Interviewer: The target is a tetratricopeptide repeat protein from Clostridioides difficile.

Target sequence: MNFDGFPGYSDTTYNALDSINKSLKYLDKNDSDYKKNASNIYNLKGVILMFHKRFDEAQQYLNKALYFNKDNEDPKYNLNTIKNI

Starting binder: SEEEIKKKIRSQLFLLKAQIDVLEELLKKKDNPEIKRAVKRMKRQLKKFEKRLKKNKDPKVLGALAKKVYEIPEKQMQRGIRKALEELLIEEKK

Computed backbone of the complex, before any changes:
């Protein structure tokens, strides 16, 4: 069964950025974990951008991850990694 | 409501898949045992979740199943990510 745009993991392959953008599109704003989930996904978007050496773009999304959850230690760590280049 | 449960399930499926796809992309450059183990576990959970979605259409049961998908090794995943990015930093300085 496909839930309104989810094609099943085994049937479709996305690159990481595409998967991240799809997860953001379908993020459930009524979920009690919405802000935590948004923060974690924006952090992962920053991570992938860092991995591709797109550091300015990565920094923007890592800051957005902190906007959604100021206590998320992962984007804080990743921003420090960018500074130490 | 059934619509709310469906939205939650859809969101969880895309979240889990996004996490898996990120970790797999990091693995393409360098083998990382912690990331590899986390991916294996997360893929197993996604396959199990998808199988139950095909078998059982009761929104109450599906809602409960969606909550169980969150049993991922989050700390192990994040530790692996940090190691992979630190290796990138070392290569960038060269």
């Amino acid at each position: 069964m496909n839930f309104d745009g989810f094609p099943g993991y085994s049937d479709t392959t996305y690159n990481a950025l595409d998967s991240i953008n799809k997860s953001l599109k379908y993020l459930d704003k009524n979920d009690s974990d919405y802000k935590k989930n948004a923060s974690n996904i924006y952090n992962l978007k920053g991570v992938i951008l860092m991995f591709h050496k797109r550091f300015d773009e990565a920094q923007q999304y890592l800051n957005k991850a902190l906007y959604f959850n100021k206590d998320n230690e992962d984007p804080k760590y990743n921003l420090n990694t960018i500074k130490n280049i | 409501s059934e619509e709310e449960i469906k939205k939650k399930i859809r969101s969880q499926l895309f979240l889990l898949k996004a996490q898996i796809d990120v970790l797999e992309e990091l693995l393409k450059k360098k083998d990382n045992p912690e990331i590899k183990r986390a991916v294996k576990r997360m893929k197993r959970q996604l396959k199990k979740f998808e199988k139950r979605l095909k078998k059982n259409k009761d929104p109450k049961v599906l809602g409960a199943l969606a909550k169980k998908v969150y049993e991922i090794p989050e700390k192990q995943m994040q530790r692996g990510i940090r190691k992979a990015l630190e290796e990138l930093l070392i290569e960038e300085k060269k």

Designer: Every structure, gain, loss and tie here is computed, not measured.

Interviewer: What happens with the binder swaps I9→R, K17→A and K29→G, all in helix 1?

Designer: Predicted affinity is about level. Position 9 lets go of target F3, position 17 trades target F6 and Y14 for Y9, and G29 only grazes target F51. Those original contacts seem dispensable or compensated. The starting binder remains the template, the design each mutant is built on.

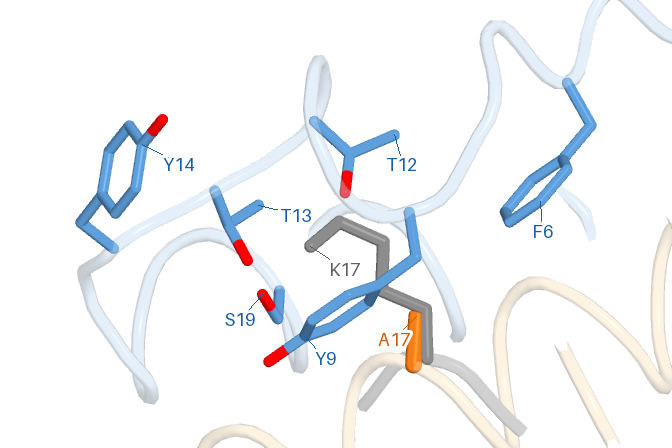
Binder K17→A near target F6, Y9 and Y14, with the old side chain gray, the new one orange and target residues blue. Here and below, any dashes link polar atoms that lie close in one sampled model; a bond that most other predictions lack is treated as absent in the text.

Interviewer: And K67→Q, in helix 3?

Designer: The prediction is essentially unchanged. Neither lysine nor glutamine keeps a contact with the target, which probably explains the tie. The template stays.

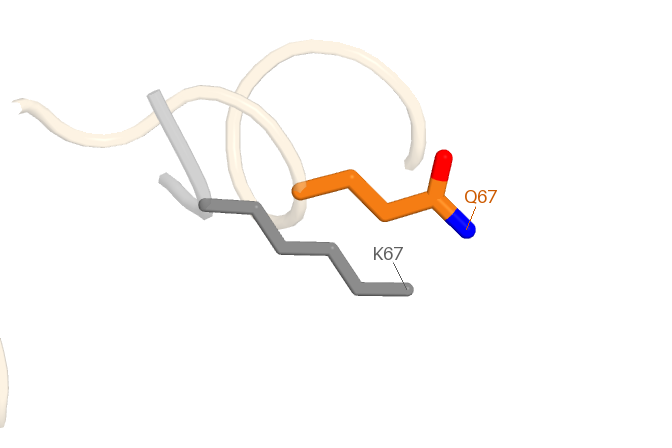
Binder K67→Q, with no target residue close enough to draw.

Interviewer: What about D21→E, in helix 1?

Designer: That mutant is predicted to bind worse. Glutamate keeps the hydrogen bond to target S19 and adds contacts with N15 and A16, but the binder shifts, losing packing on target F3 and F6. The extra methylene may be awkward to accommodate. D21 stays.

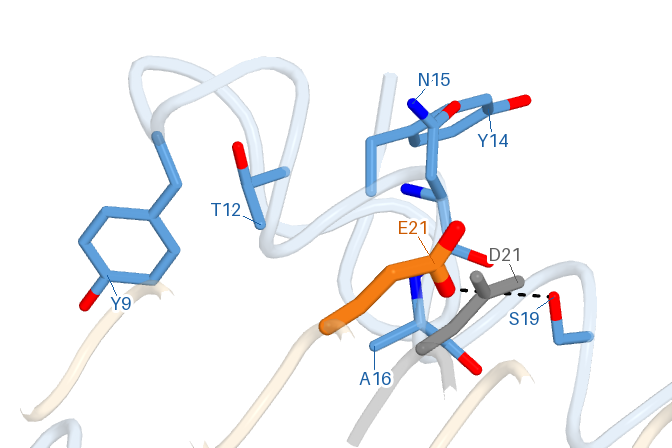
Binder D21→E beside target N15, A16 and S19.

Interviewer: How do R10→Y and E25→Y in helix 1 fare with L53→I in helix 2?

Designer: They come out far behind in the prediction and are dropped. Binder R10's salt bridge to target D4 disappears, as does L53's packing on target M1 and F3. Y25 lies against target F51, giving up glutamate's hydrogen bonds to target A16 and H52. The binder also moves, and no single swap can be blamed.

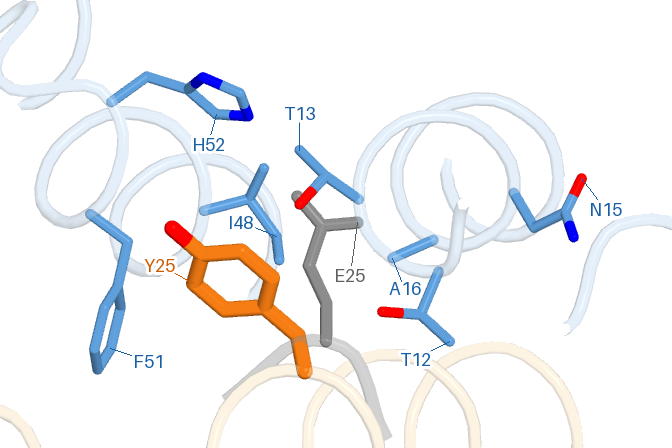
Binder E25→Y among target A16, I48, F51 and H52.

Interviewer: What about V22→I in helix 1 with Y70→K in helix 3?

Designer: The pair is expected to enhance affinity, and this mutant becomes the template. V22 touches target I20, L44 and I48, whereas the larger isoleucine meets target V47 and I48. K70 forms a salt bridge with target D33, where tyrosine had no lasting partner. The binder resettles, losing contacts with target F3 and F6 and gaining others with S23 and D31. Hydrophobic fit and charge pairing could both contribute.

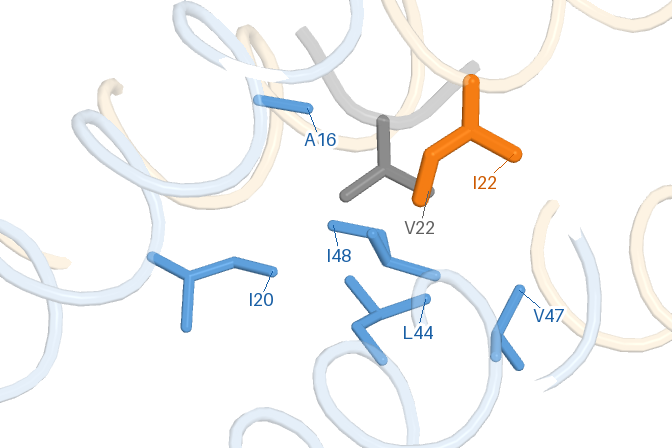
Binder V22→I near target I20, L44, V47 and I48.

Interviewer: And F14→W with L26→I, both in helix 1?

Designer: Predicted affinity is much lower, so neither is kept. Binder F14 rests against target S19, K22, S23 and Y26. Tryptophan reaches out to target F6, P7 and Y14, while the binder shifts and its K8 loses a salt bridge to target D31. Position 26 touches target F51 either way. The larger ring may displace the helix, though its effect isn't isolated.

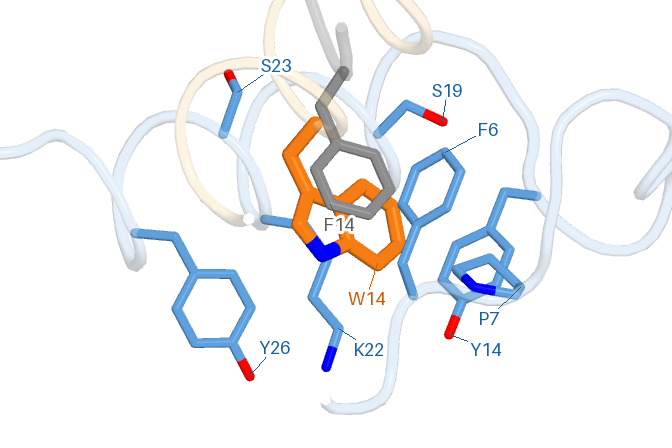
Binder F14→W with target F6, P7, Y14, K22, S23 and Y26.

Interviewer: What of K28→E in helix 1, plus E74→D and L88→N in helix 4?

Designer: That set is computed to be strongly unfavorable. Position 28 loses its faint contact with target S10 and T12, and position 74 no longer brushes target N40. N88 still touches target F51 and adds a hydrogen bond to its backbone, but an amide may suit that aromatic neighbor less than leucine does. The binder shifts too, and the template stands.

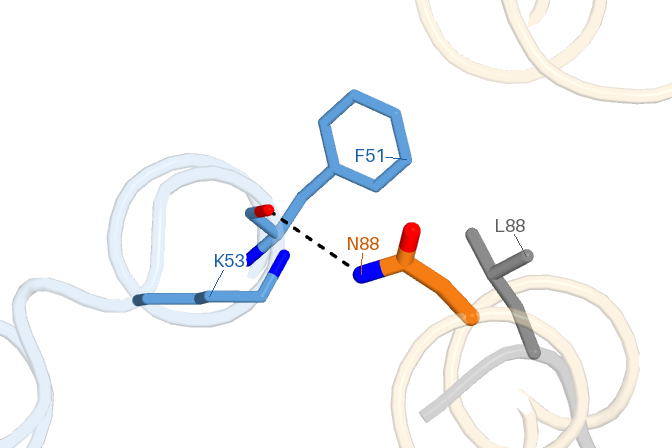
Binder L88→N beside target F51 and K53.

Interviewer: What if I22→V is combined with E25→Y?

Designer: The mutant is predicted to bind much worse and is set aside. Valine returns to target I20, L44 and I48. In the template, E25 hydrogen-bonds to target S10 and touches T12 and F51; tyrosine instead meets target T13, I48 and F51 and bonds to H52. The binder moves, losing polar links to target D31 and S23. Either swap could be undoing the template's placement.

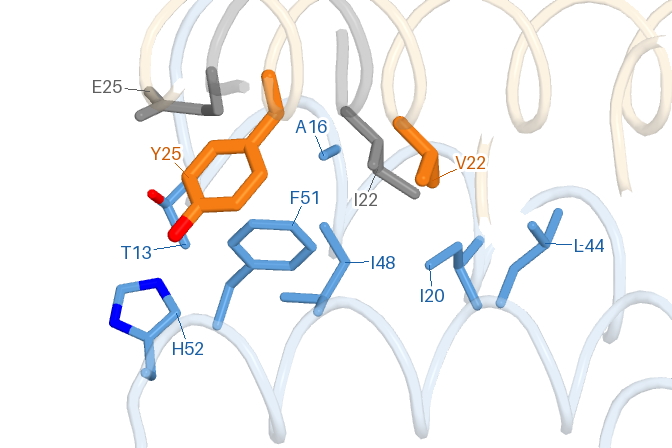
Binder E25→Y and I22→V among target T13, I20, L44, I48, F51 and H52.

Interviewer: And E25→R, with L85→W in helix 4?

Designer: They are expected to reduce affinity sharply, so both are discarded. Arginine hydrogen-bonds to target T13 instead of S10. W85 keeps leucine's contacts with target M50 and F51 but loses V47, as does binder I22. Poorer packing on that hydrophobic patch is one plausible cause, and the charge reversal is another.

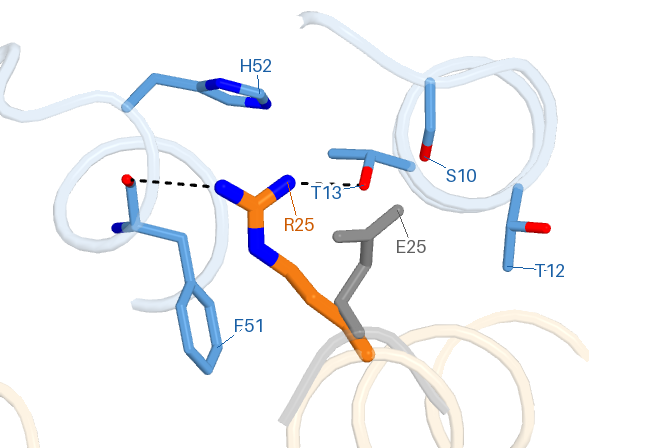
Binder E25→R near target S10, T12, T13 and F51.

Interviewer: How about F14→E, with Q78→R in helix 4?

Designer: This mutant falls far behind the template in the prediction and isn't kept. E14 retains phenylalanine's neighbors and hydrogen-bonds to target S19, while position 78 exchanges a hydrogen bond to target N43 for a salt bridge to D74. However, binder I22 and L85 both lose target V47. The new polar bonds may not repay the cost of replacing an aromatic ring with a charge that prefers water.

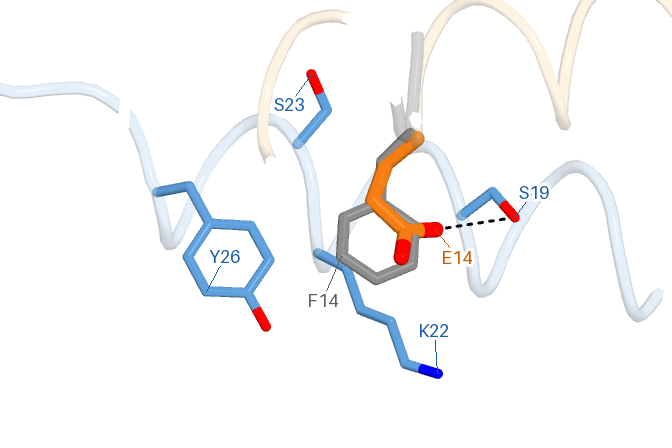
Binder F14→E beside target S19, K22, S23 and Y26.

Interviewer: What do S11→L in helix 1 and R82→W in helix 4 do?

Designer: Together they are computed to be roughly neutral. L11 gives up serine's hydrogen bonding to target S23 for packing that extends to L27 and N37. W82 loses arginine's salt bridge to target D74 but hydrogen-bonds to it, and spreads onto target L44, V47 and N78. Added packing may offset the lost polar interactions. The template is unchanged.

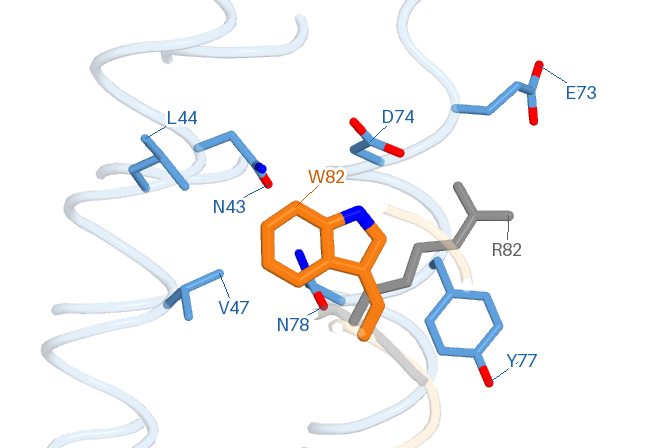
Binder R82→W among target L44, V47, D74, Y77 and N78.

Interviewer: And E24→K, in helix 1?

Designer: Predicted affinity hardly moves, so E24 stays. Glutamate has no stable target partner and lysine only skims target T12, suggesting a peripheral position. Binder K8's salt bridge to target D31 is lost at little apparent cost.

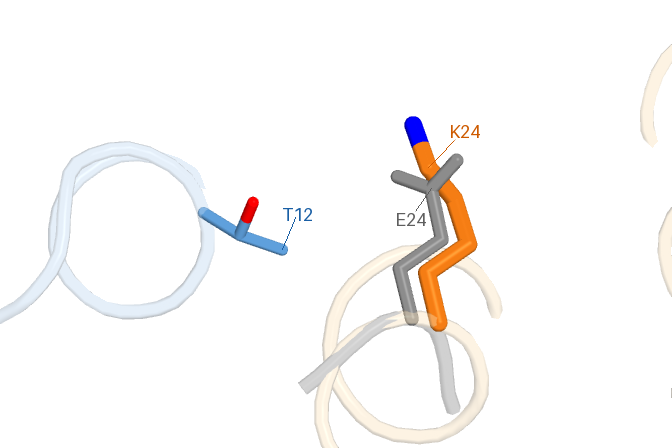
Binder E24→K near target T12.

Interviewer: What about A18→E, E24→S and K28→R, along helix 1?

Designer: The mutant is predicted to bind far worse and is dropped. It can't be placed reliably on the target, so there are no new contacts to explain the result. In the template, A18 nestles against target A16 and I20, where a longer, charged side chain might fit poorly, but that is only an inference.

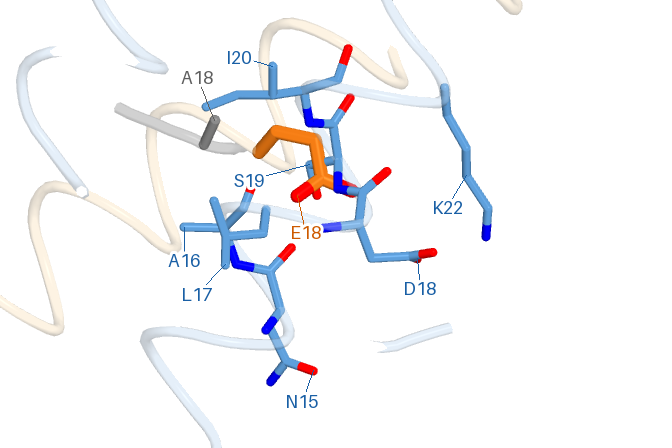
Binder A18→E, laid onto the template's pose, near target A16, S19 and I20.

Interviewer: What does E25→L do?

Designer: It is computed to be favorable, and it joins the template. Leucine gives up the hydrogen bond to target S10 while still lying against T12 and F51. Elsewhere, binder E92 gains packing on target K53, and binder A18 loses target A16 and I20. This lone swap earns the credit. A medium-sized nonpolar side chain probably suits the F51 ring and threonine's methyl group, whereas the bulkier, more polar tyrosine and arginine appear only in losing combinations.

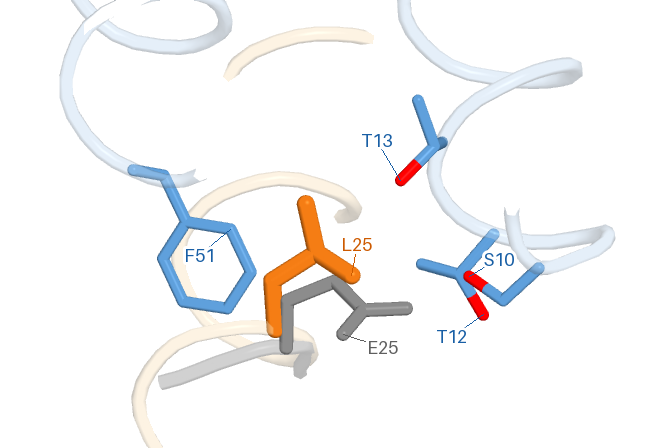
Binder E25→L beside target S10, T12 and F51.

Interviewer: And L15→V in helix 1, I72→L in a loop and Q78→A in helix 4?

Designer: They come out ahead in the prediction, and all enter the template. V15 keeps target I41 but releases L44, and A78 only brushes target D74, where glutamine was packed. Position 72 has no lasting target contact either way. Binder E74 and K75 gain hydrogen bonds to target N40, so smaller side chains may let helix 4 settle better, though the swaps' shares can't be separated.

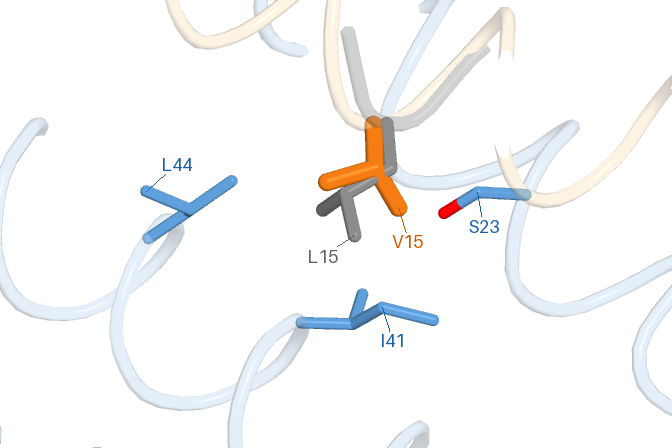
Binder L15→V near target S23, I41 and L44.

Interviewer: What about K28→R on its own?

Designer: Predicted affinity is about the same, so K28 stays. Both side chains hydrogen-bond to target T12. That tolerance hints that arginine wasn't the trouble when combined with A18→E and E24→S, although the template has since changed.

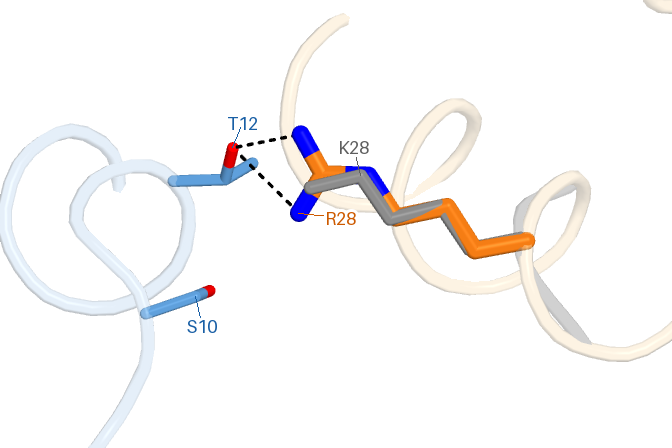
Binder K28→R beside target S10 and T12.

Interviewer: Which design is best overall?

Designer: The current template, carrying L15→V, V22→I, E25→L, Y70→K, I72→L and Q78→A. It is predicted to bind far better than the starting binder, with a confidently modelled interface.

Its sequence: SEEEIKKKIRSQLFVLKAQIDILELLLKKKDNPEIKRAVKRMKRQLKKFEKRLKKNKDPKVLGALAKKVKELPEKQMARGIRKALEELLIEEKK

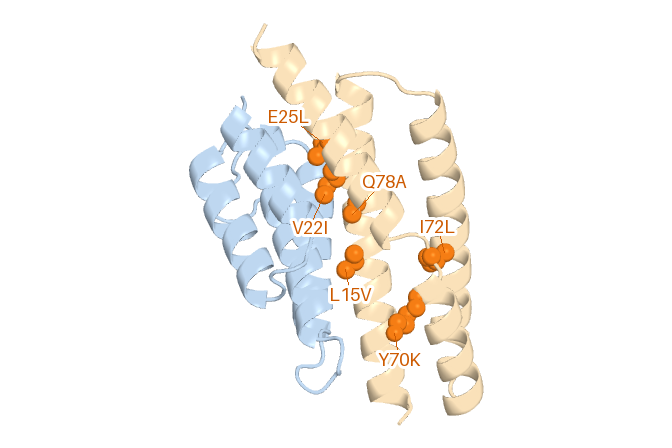
The whole final complex, with the target pale blue, the binder pale orange and side chains that differ from the start as orange spheres.

Interviewer: So what does this target want from a binder?

Designer: The predictions favor medium-sized aliphatic side chains over the target's hydrophobic patch of L44, V47, I48, M50 and F51. Binder I22, L25 and L26 supply them from helix 1, and I81, L85 and L88 from helix 4. Leucine at 25 has the clearest support. The favored design also keeps phenylalanine at 14, against target K22, S23 and Y26, and small residues at 15, 18 and 78.

Polar partners surround that core: binder K70, R82 and E92 pair with target D33, D74 and K53 respectively, and binder E74 and K75 hydrogen-bond to target N40. Binder positions 24, 28 and 67 tolerate the single swaps tried.

The predictions disfavor lengthening binder D21 to glutamate. With less certainty, because those swaps come in groups, they also argue against an acid at 14 or 18, tryptophan at 14 or 85, tyrosine or arginine at 25, and asparagine at 88.